# Editing a minibinder against a Thorsellia minor capsid protein

The target is a minor capsid protein from Thorsellia, possibly just one domain of it.

Target sequence: MQKEINNLIRSKLAHYADTKGLQIAYPNLSFDSKSETHLELHIMPATTTSIDVAGGMRTYKGVCQININTQAGTGESKVLEIANELIQLFDFNSTLEKNGTKVHVISVPYTLPPITQNFIFTQSISFNYRADT

Starting binder: HDEDEEEDKEFLSFMANQLKFLIQVAKGGDKEDLKIFLRALKNQFKDDPENFEIFLEMLEKKSPDIKLYAKDGVYYFSSSKISVEVN

In silico complex, binder last:
């Protein structure tokens, strides 16, 4: 259920990251690369369990946020280019599917104001998703 | 169970990340950036008022000098340096 949804999103991001030579830090795993440009994936499931107007289906909604981190002062334009590519990768109405699980991107992906903390510049994009069982 | 523990870690990680962003954007002092982030936050929690309340509780514990609340579809944010309202 939610695990399959998360794995679908993770797999799509991982494929992109591999083509760009980027590493991904995951919340429940340690990550040692500090100065290299890298991605973070954050997924927040919303309160789940609804019946659509047709009845009998469960809808899983949530938010995905992808952080693009780099050493401050070294590559902010490259980070913005990655953000634009991720917005296209998860374009509105995009569908992710594997093994009978479908995840739909239901919002136009958008950027957040960048932040700098501990010498790391972070640009983020976010989108909402939906999966129906 | 392991699956429930993994979901809790994902949830807490997202919340900590959003707290970090809110605090850092507010620290930056740019009202327009803060309004942009607050609109994004509102959109992220639009289907999830229970988790928004948890986020507010976590914010209160981490940065008690920041006040954020929602009333009639409007977010009200204030700190010692900056105050904004977002529809």
């Amino acid at each position: 259920m939610q695990k399959e949804i998360n794995n679908l999103i993770r797999s799509k991001l991982a494929h992109y990251a591999d083509t760009k030579g980027l590493q991904i830090a995951y919340p429940n795993l340690s990550f040692d690369s500090k100065s290299e440009t890298h991605l973070e994936l954050h997924i927040m499931p919303a309160t789940t369990t609804s019946i659509d107007v047709a009845g009998g289906m469960r809808t899983y909604k949530g938010v995905c946020q992808i952080n693009i981190n780099t050493q401050a002062g070294t590559g902010e334009s490259k980070v913005l280019e990655i953000a634009n590519e991720l917005i296209q990768l998860f374009d509105f109405n995009s569908t992710l599917e594997k093994n009978g699980t479908k995840v739909h991107v239901i919002s136009v992906p958008y950027t957040l104001p960048p932040i700098t903390q501990n010498f790391i510049f972070t640009q983020s994009i976010s989108f909402n998703y939906r999966a129906d069982t | 169970h392991d699956e429930d523990e993994e979901e809790d870690k994902e949830f807490l990680s997202f919340m900590a990340n959003q707290l970090k962003f809110l605090i850092q954007v507010a620290k930056g002092g740019d009202k327009e950036d803060l309004k942009i982030f607050l609109r994004a936050l509102k959109n992220q929690f639009k289907d999830d008022p229970e988790n928004f309340e948890i986020f507010l509780e976590m914010l209160e514990k981490k940065s008690p000098d920041i006040k954020l609340y929602a009333k009639d579809g409007v977010y009200y944010f204030s700190s010692s340096k900056i105050s904004v309202e977002v529809n």

Every structure and binding outcome here is a computed prediction, with no affinity measurement behind it.

## The binder's first two helices

What does I36P do to the binder's second helix, where Ile36 rests against the target's Pro113? Predicted affinity decreases sharply. Pro36 makes no lasting contact, and the binder's Asp33 also leaves Pro113. Proline lacks a backbone NH and fits poorly inside a helix, so it probably distorts this stretch. The starting design remains the template, the version on which each edit is built.

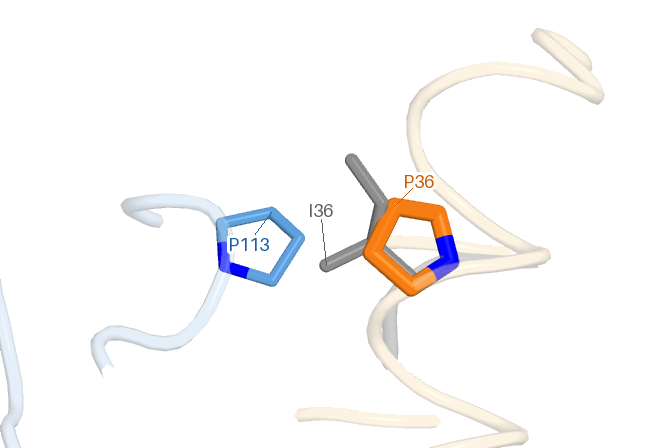
I36P beside the target's Pro113, with the old side chain in gray, the new one in orange and target residues in blue. In every panel, a dashed line is a polar contact in that particular model; the text counts only contacts that most of the models share.

How does the first helix respond to K9L, E10A, N17L and F21Y together? Lys9 grazes the target's Asn28, Glu10 forms a salt bridge with Arg10, and Asn17 lies against His42 while hydrogen bonding to Asn67. Phe21 covers the target's Asn67, Ile115, Thr122 and Ser124. The predicted loss is large, and the binder has no reliable placement. Removing the charged and polar groups at 10 and 17 is a plausible cause, but no edit can be singled out.

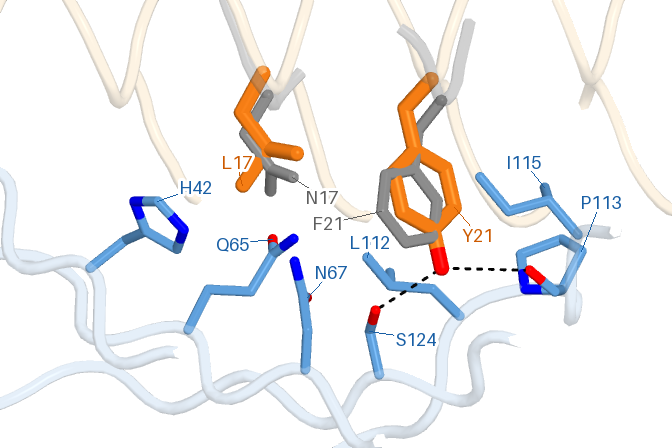
F21Y and N17L near the target's His42, Asn67, Ile115 and Ser124.

What about E6L, where the binder's Glu6 only brushes the target's Arg10 and Asn28? Predicted affinity stays about level. Leu6 settles against Asn28, but a greasy side chain on a polar rim likely offers little. The template stays as it is.

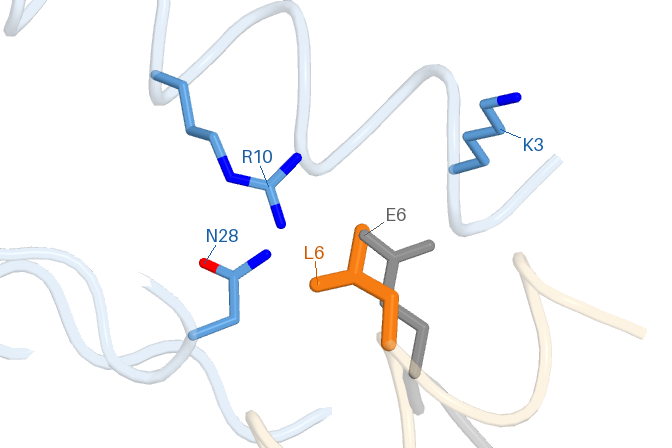
E6L with the target's Lys3, Arg10 and Asn28.

What happens when S13R, K20R, I36Q and Q44M change both helices at once? In the first, Ser13 touches the target's Pro27 and hydrogen bonds to His42, while Lys20 lies along Ile115 and Gln117. In the second, Ile36 meets Pro113, and Gln44 touches Val63 and hydrogen bonds to Gln65 and Ser126. Predicted binding is stronger, and this variant becomes the template.

Arg13 keeps only the Pro27 contact, while Arg20 adds a hydrogen bond to Gln117. Gln36 stays on Pro113 and hydrogen bonds to the target's Thr111, including its backbone. The binder's Met44 trades polar bonds for packing across Val63, Tyr110 and Leu112. The new hydrogen bonds and the nonpolar packing could each help, and this step cannot separate them.

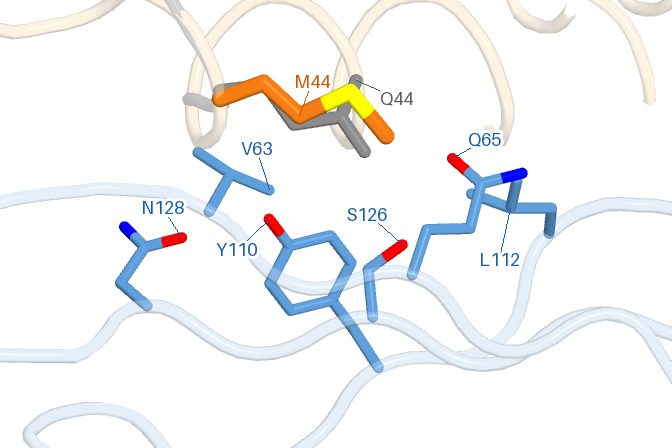
Q44M among the target's Val63, Gln65, Tyr110, Leu112 and Ser126.

How does F21Q fare, given that the binder's Phe21 now touches the target's Asn67, Leu112, Ile115, Thr122 and Ser124? It brings a predicted gain and joins the template. Gln21 hydrogen bonds to Asn67 and Ser124 while still leaning on Ile115. Much of this patch is polar, so an amide that pairs with those groups probably suits it better than a ring that merely covers them. Farther away, the binder's Met15 reaches the target's Met44, and its Asn51 bonds to the backbone of Pro45.

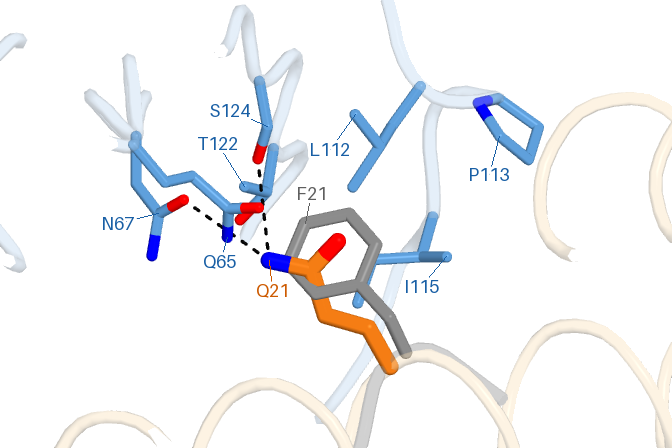
F21Q with the target's Asn67, Leu112, Ile115, Thr122 and Ser124.

Does F11V matter, where the binder's Phe11 sits on the target's Met44? There is little predicted change. Val11 reaches the same methionine, suggesting that a small nonpolar side chain is enough. The template keeps Phe11.

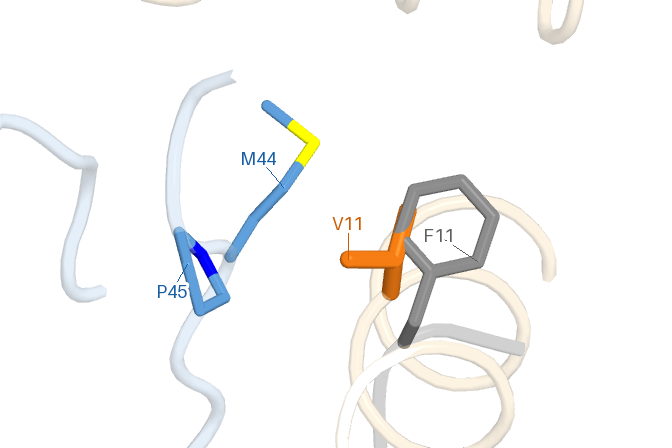
F11V next to the target's Met44 and Pro45.

## The binder's termini and second strand

What comes of N87Q at the binder's C-terminus, where Asn87 has no persistent target contact? Predicted binding holds steady. Gln87 is just as uninvolved, as one might expect of a similar amide away from the interface.

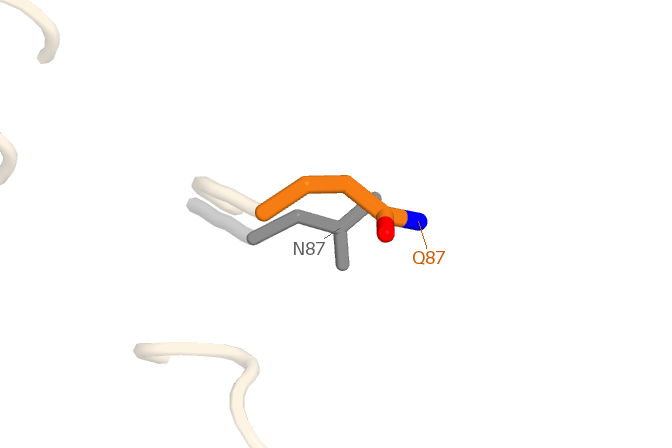
N87Q, with no target residue near enough to draw.

And H1N, which replaces a histidine at the opposite end that also makes no regular contact? Predicted affinity hardly moves. Asn1 finds no partner on the target either.

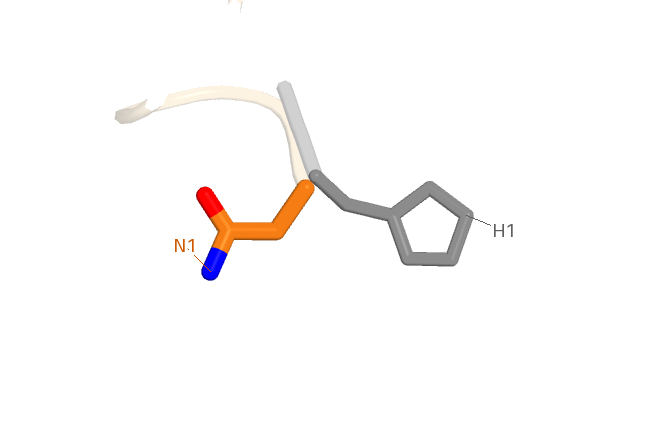
H1N, with the target too distant to appear.

What of Y76S, which takes a non-contacting tyrosine out of the binder's second strand? The prediction is essentially unchanged. Ser76 stays clear of the target, and the modelled interface seems not to depend on this ring. Like the terminal edits, it is left behind.

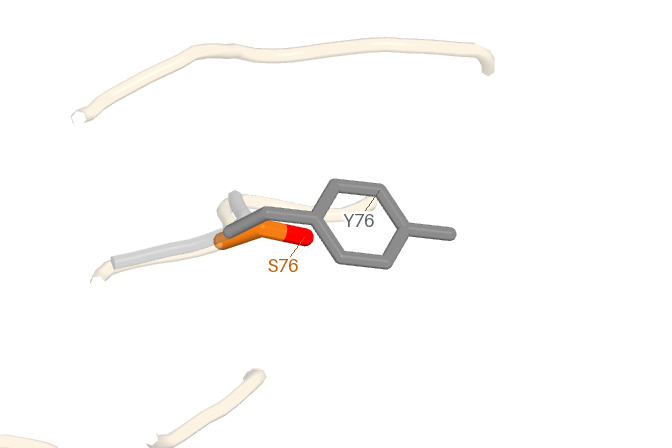
Y76S, with no target residues in range.

## The second helix and its adjoining loop

How do the conservative edits R20K, D33N, F37L and D48E add up? Arg20 hydrogen bonds to the target's Gln117, Asp33 touches Pro113, and Phe37 lies over Leu112 and Pro113. In the loop, Asp48 meets the target's Ala46 and hydrogen bonds to Thr47. Predicted affinity decreases, so the template stands.

The new residues keep the same partners, but Lys20 lacks the hydrogen bond to Gln117. Elsewhere, the binder's Asp47 loses its salt bridge to Lys61, Gln21 slips off Ile115, and Glu50 no longer packs against Thr47. Small losses may be accumulating, though the responsibility cannot be assigned to one edit.

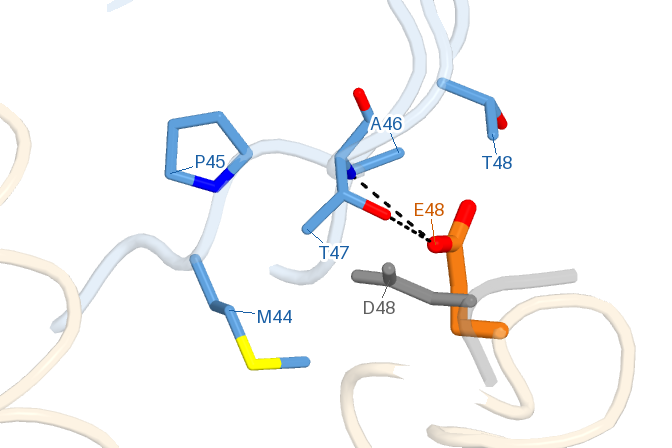
D48E beside the target's Pro45, Ala46, Thr47 and Thr48.

What does A40W do where the binder's small Ala40 faces the target's Tyr110 and Leu112? Predicted binding is weaker, and the edit is dropped. Trp40 extends its reach to Val63 and Ser126, but its neighbors rearrange: Gln36 loses a hydrogen bond to Thr111 and turns to Tyr110, while Asn43 comes off Tyr110. The bulky ring probably crowds a place where the helix lies close to the target, so touching more surface need not mean a better fit.

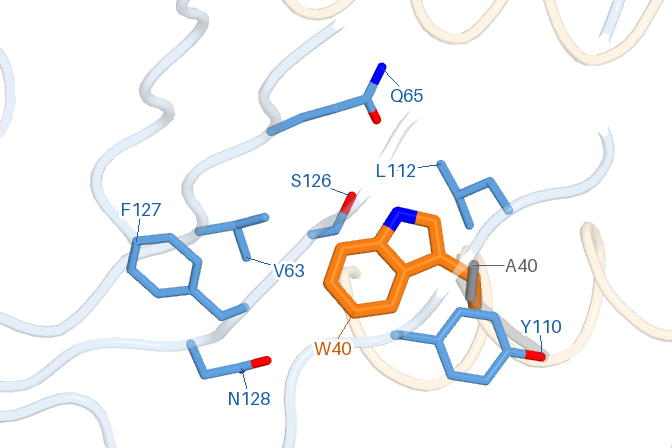
A40W among the target's Val63, Tyr110, Leu112 and Ser126.

## Where the helices cross the target's strands

What follows from Q24V, with the binder's Gln24 resting on the target's Ile115 and Gln117? Predicted affinity is much the same. Val24 preserves both contacts, so this position appears to supply packing without needing an amide. Gln24 stays in the template.

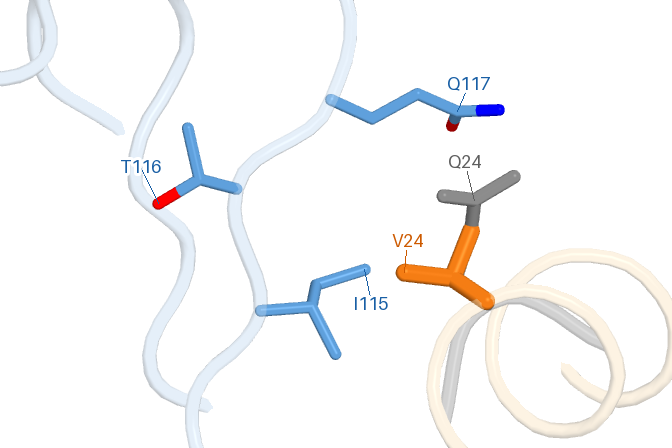
Q24V against the target's Ile115, Thr116 and Gln117.

What is the combined effect of E7N, F11Y, M15F and D33M? The binder's Glu7 skims the target's Gln2, Phe11 and Met15 both press on the target's Met44, and Asp33 meets Pro113. A large predicted loss follows, with no trustworthy binding arrangement. Enlarging both side chains around that methionine may overcrowd it, which would fit the earlier tolerance of a smaller Val11. The edits at 7 and 33 could also contribute.

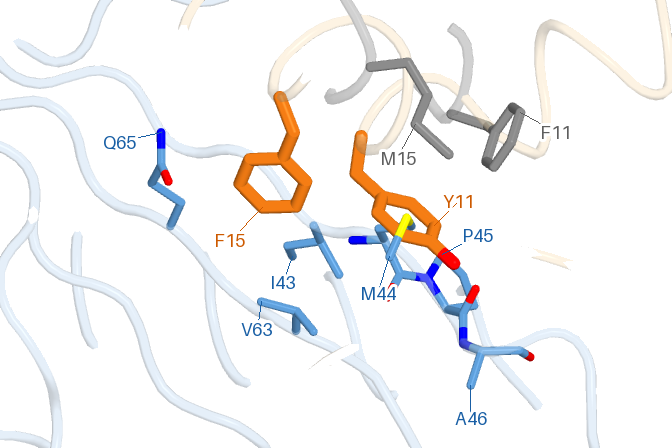
F11Y and M15F overlaid on the template's pose, near the target's Ile43, Met44, Pro45 and Val63.

How much does Q18L matter, given the hydrogen bond from the binder's Gln18 to the target's Gln65? It makes no appreciable difference to predicted binding and is not kept. Leu18 only grazes Gln65 and Leu112, while the binder's Gln21 switches its hydrogen bond from Asn67 to Gln65. That neighbor may be compensating for the missing amide.

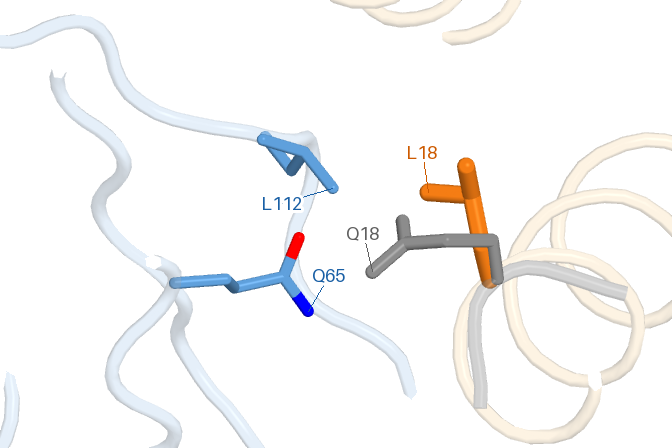
Q18L near the target's Gln65 and Leu112.

What if M44Q restores the binder's original glutamine, replacing the methionine that spans the target's Val63, Tyr110 and Leu112? Predicted affinity remains about even, and the template retains methionine. Gln44 touches Val63 and Tyr110 and recovers its hydrogen bonds to Gln65 and Ser126. This mixed surface seems to accept either chemistry, which cautions against crediting Q44M for the earlier predicted gain.

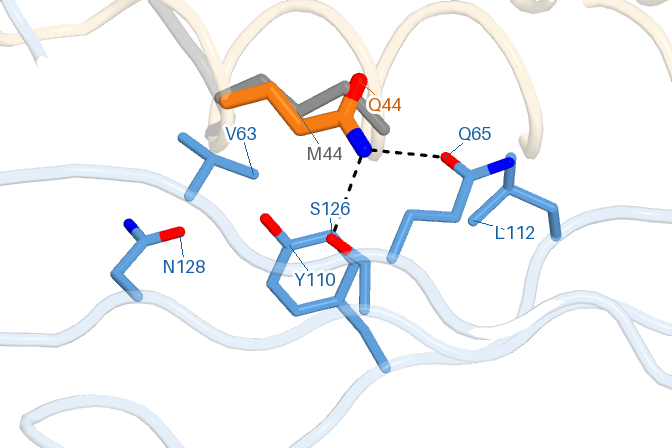
M44Q with the target's Val63, Gln65, Tyr110, Leu112 and Ser126.

Where do F14I, R20Q, K46P and D47G lead? The binder's Phe14 spreads over the target's His42, Ile43, Met44 and Val63, and Arg20 bonds to Gln117. In the loop, Lys46 just reaches the target's Asn128, and Asp47 pairs with Lys61. Predicted binding is far weaker, and no dependable pose emerges. Losing a broad aromatic contact, losing a salt bridge and reshaping the loop with proline and glycine are all possible causes, none tested alone.

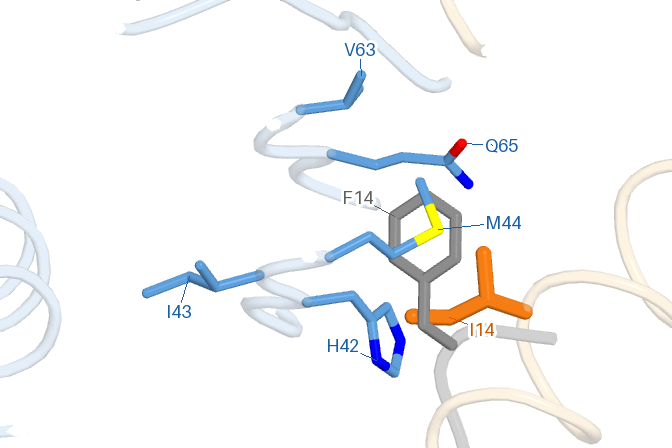
F14I among the target's His42, Ile43, Met44, Val63 and Gln65.

## The assembled interface

The best design overall carries S13R, K20R, F21Q, I36Q and Q44M. Its predicted binding is far stronger than the starting binder's, and its interface is modelled with confidence.

Final binder: HDEDEEEDKEFLRFMANQLRQLIQVAKGGDKEDLKQFLRALKNMFKDDPENFEIFLEMLEKKSPDIKLYAKDGVYYFSSSKISVEVN

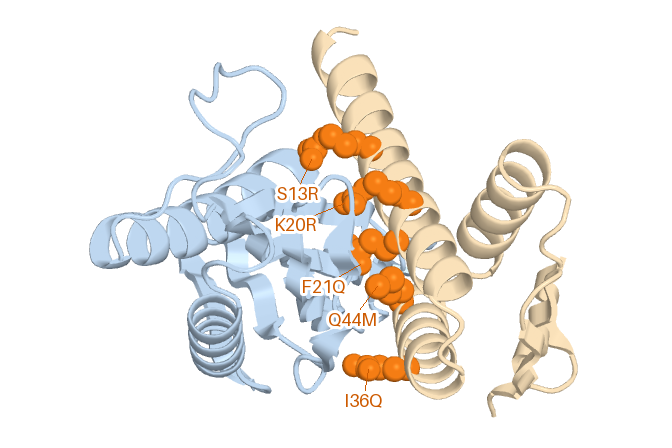
The final complex, with the target in pale blue, the binder in pale orange and side chains that differ from the start as orange spheres.

The predictions favor a binder that combines nonpolar packing with well-placed polar groups. The clearest preference is for glutamine over phenylalanine at binder position 21, facing the target's Asn67 and Ser124. Position 40 favors small alanine over tryptophan against Tyr110 and Leu112. Position 36 accommodates a glutamine that reaches Thr111 and Pro113.

The binder's Phe14 and Met15 cover the area around the target's Met44, and Phe37 covers Leu112 and Pro113. Polar links run from the binder's Glu10 to Arg10, Asn17 to Asn67, Arg20 to Gln117, Asp47 to Lys61 and Asp48 to Thr47. These look worth preserving, though they were only edited in groups. There is more freedom at binder position 11, which accepts valine, and at 6, 18, 24 and 44, which take polar or nonpolar side chains.

The predictions argue against proline at 36 and bulk at 40. More tentatively, they discourage enlarging 11 and 15 together or stripping several polar links at once.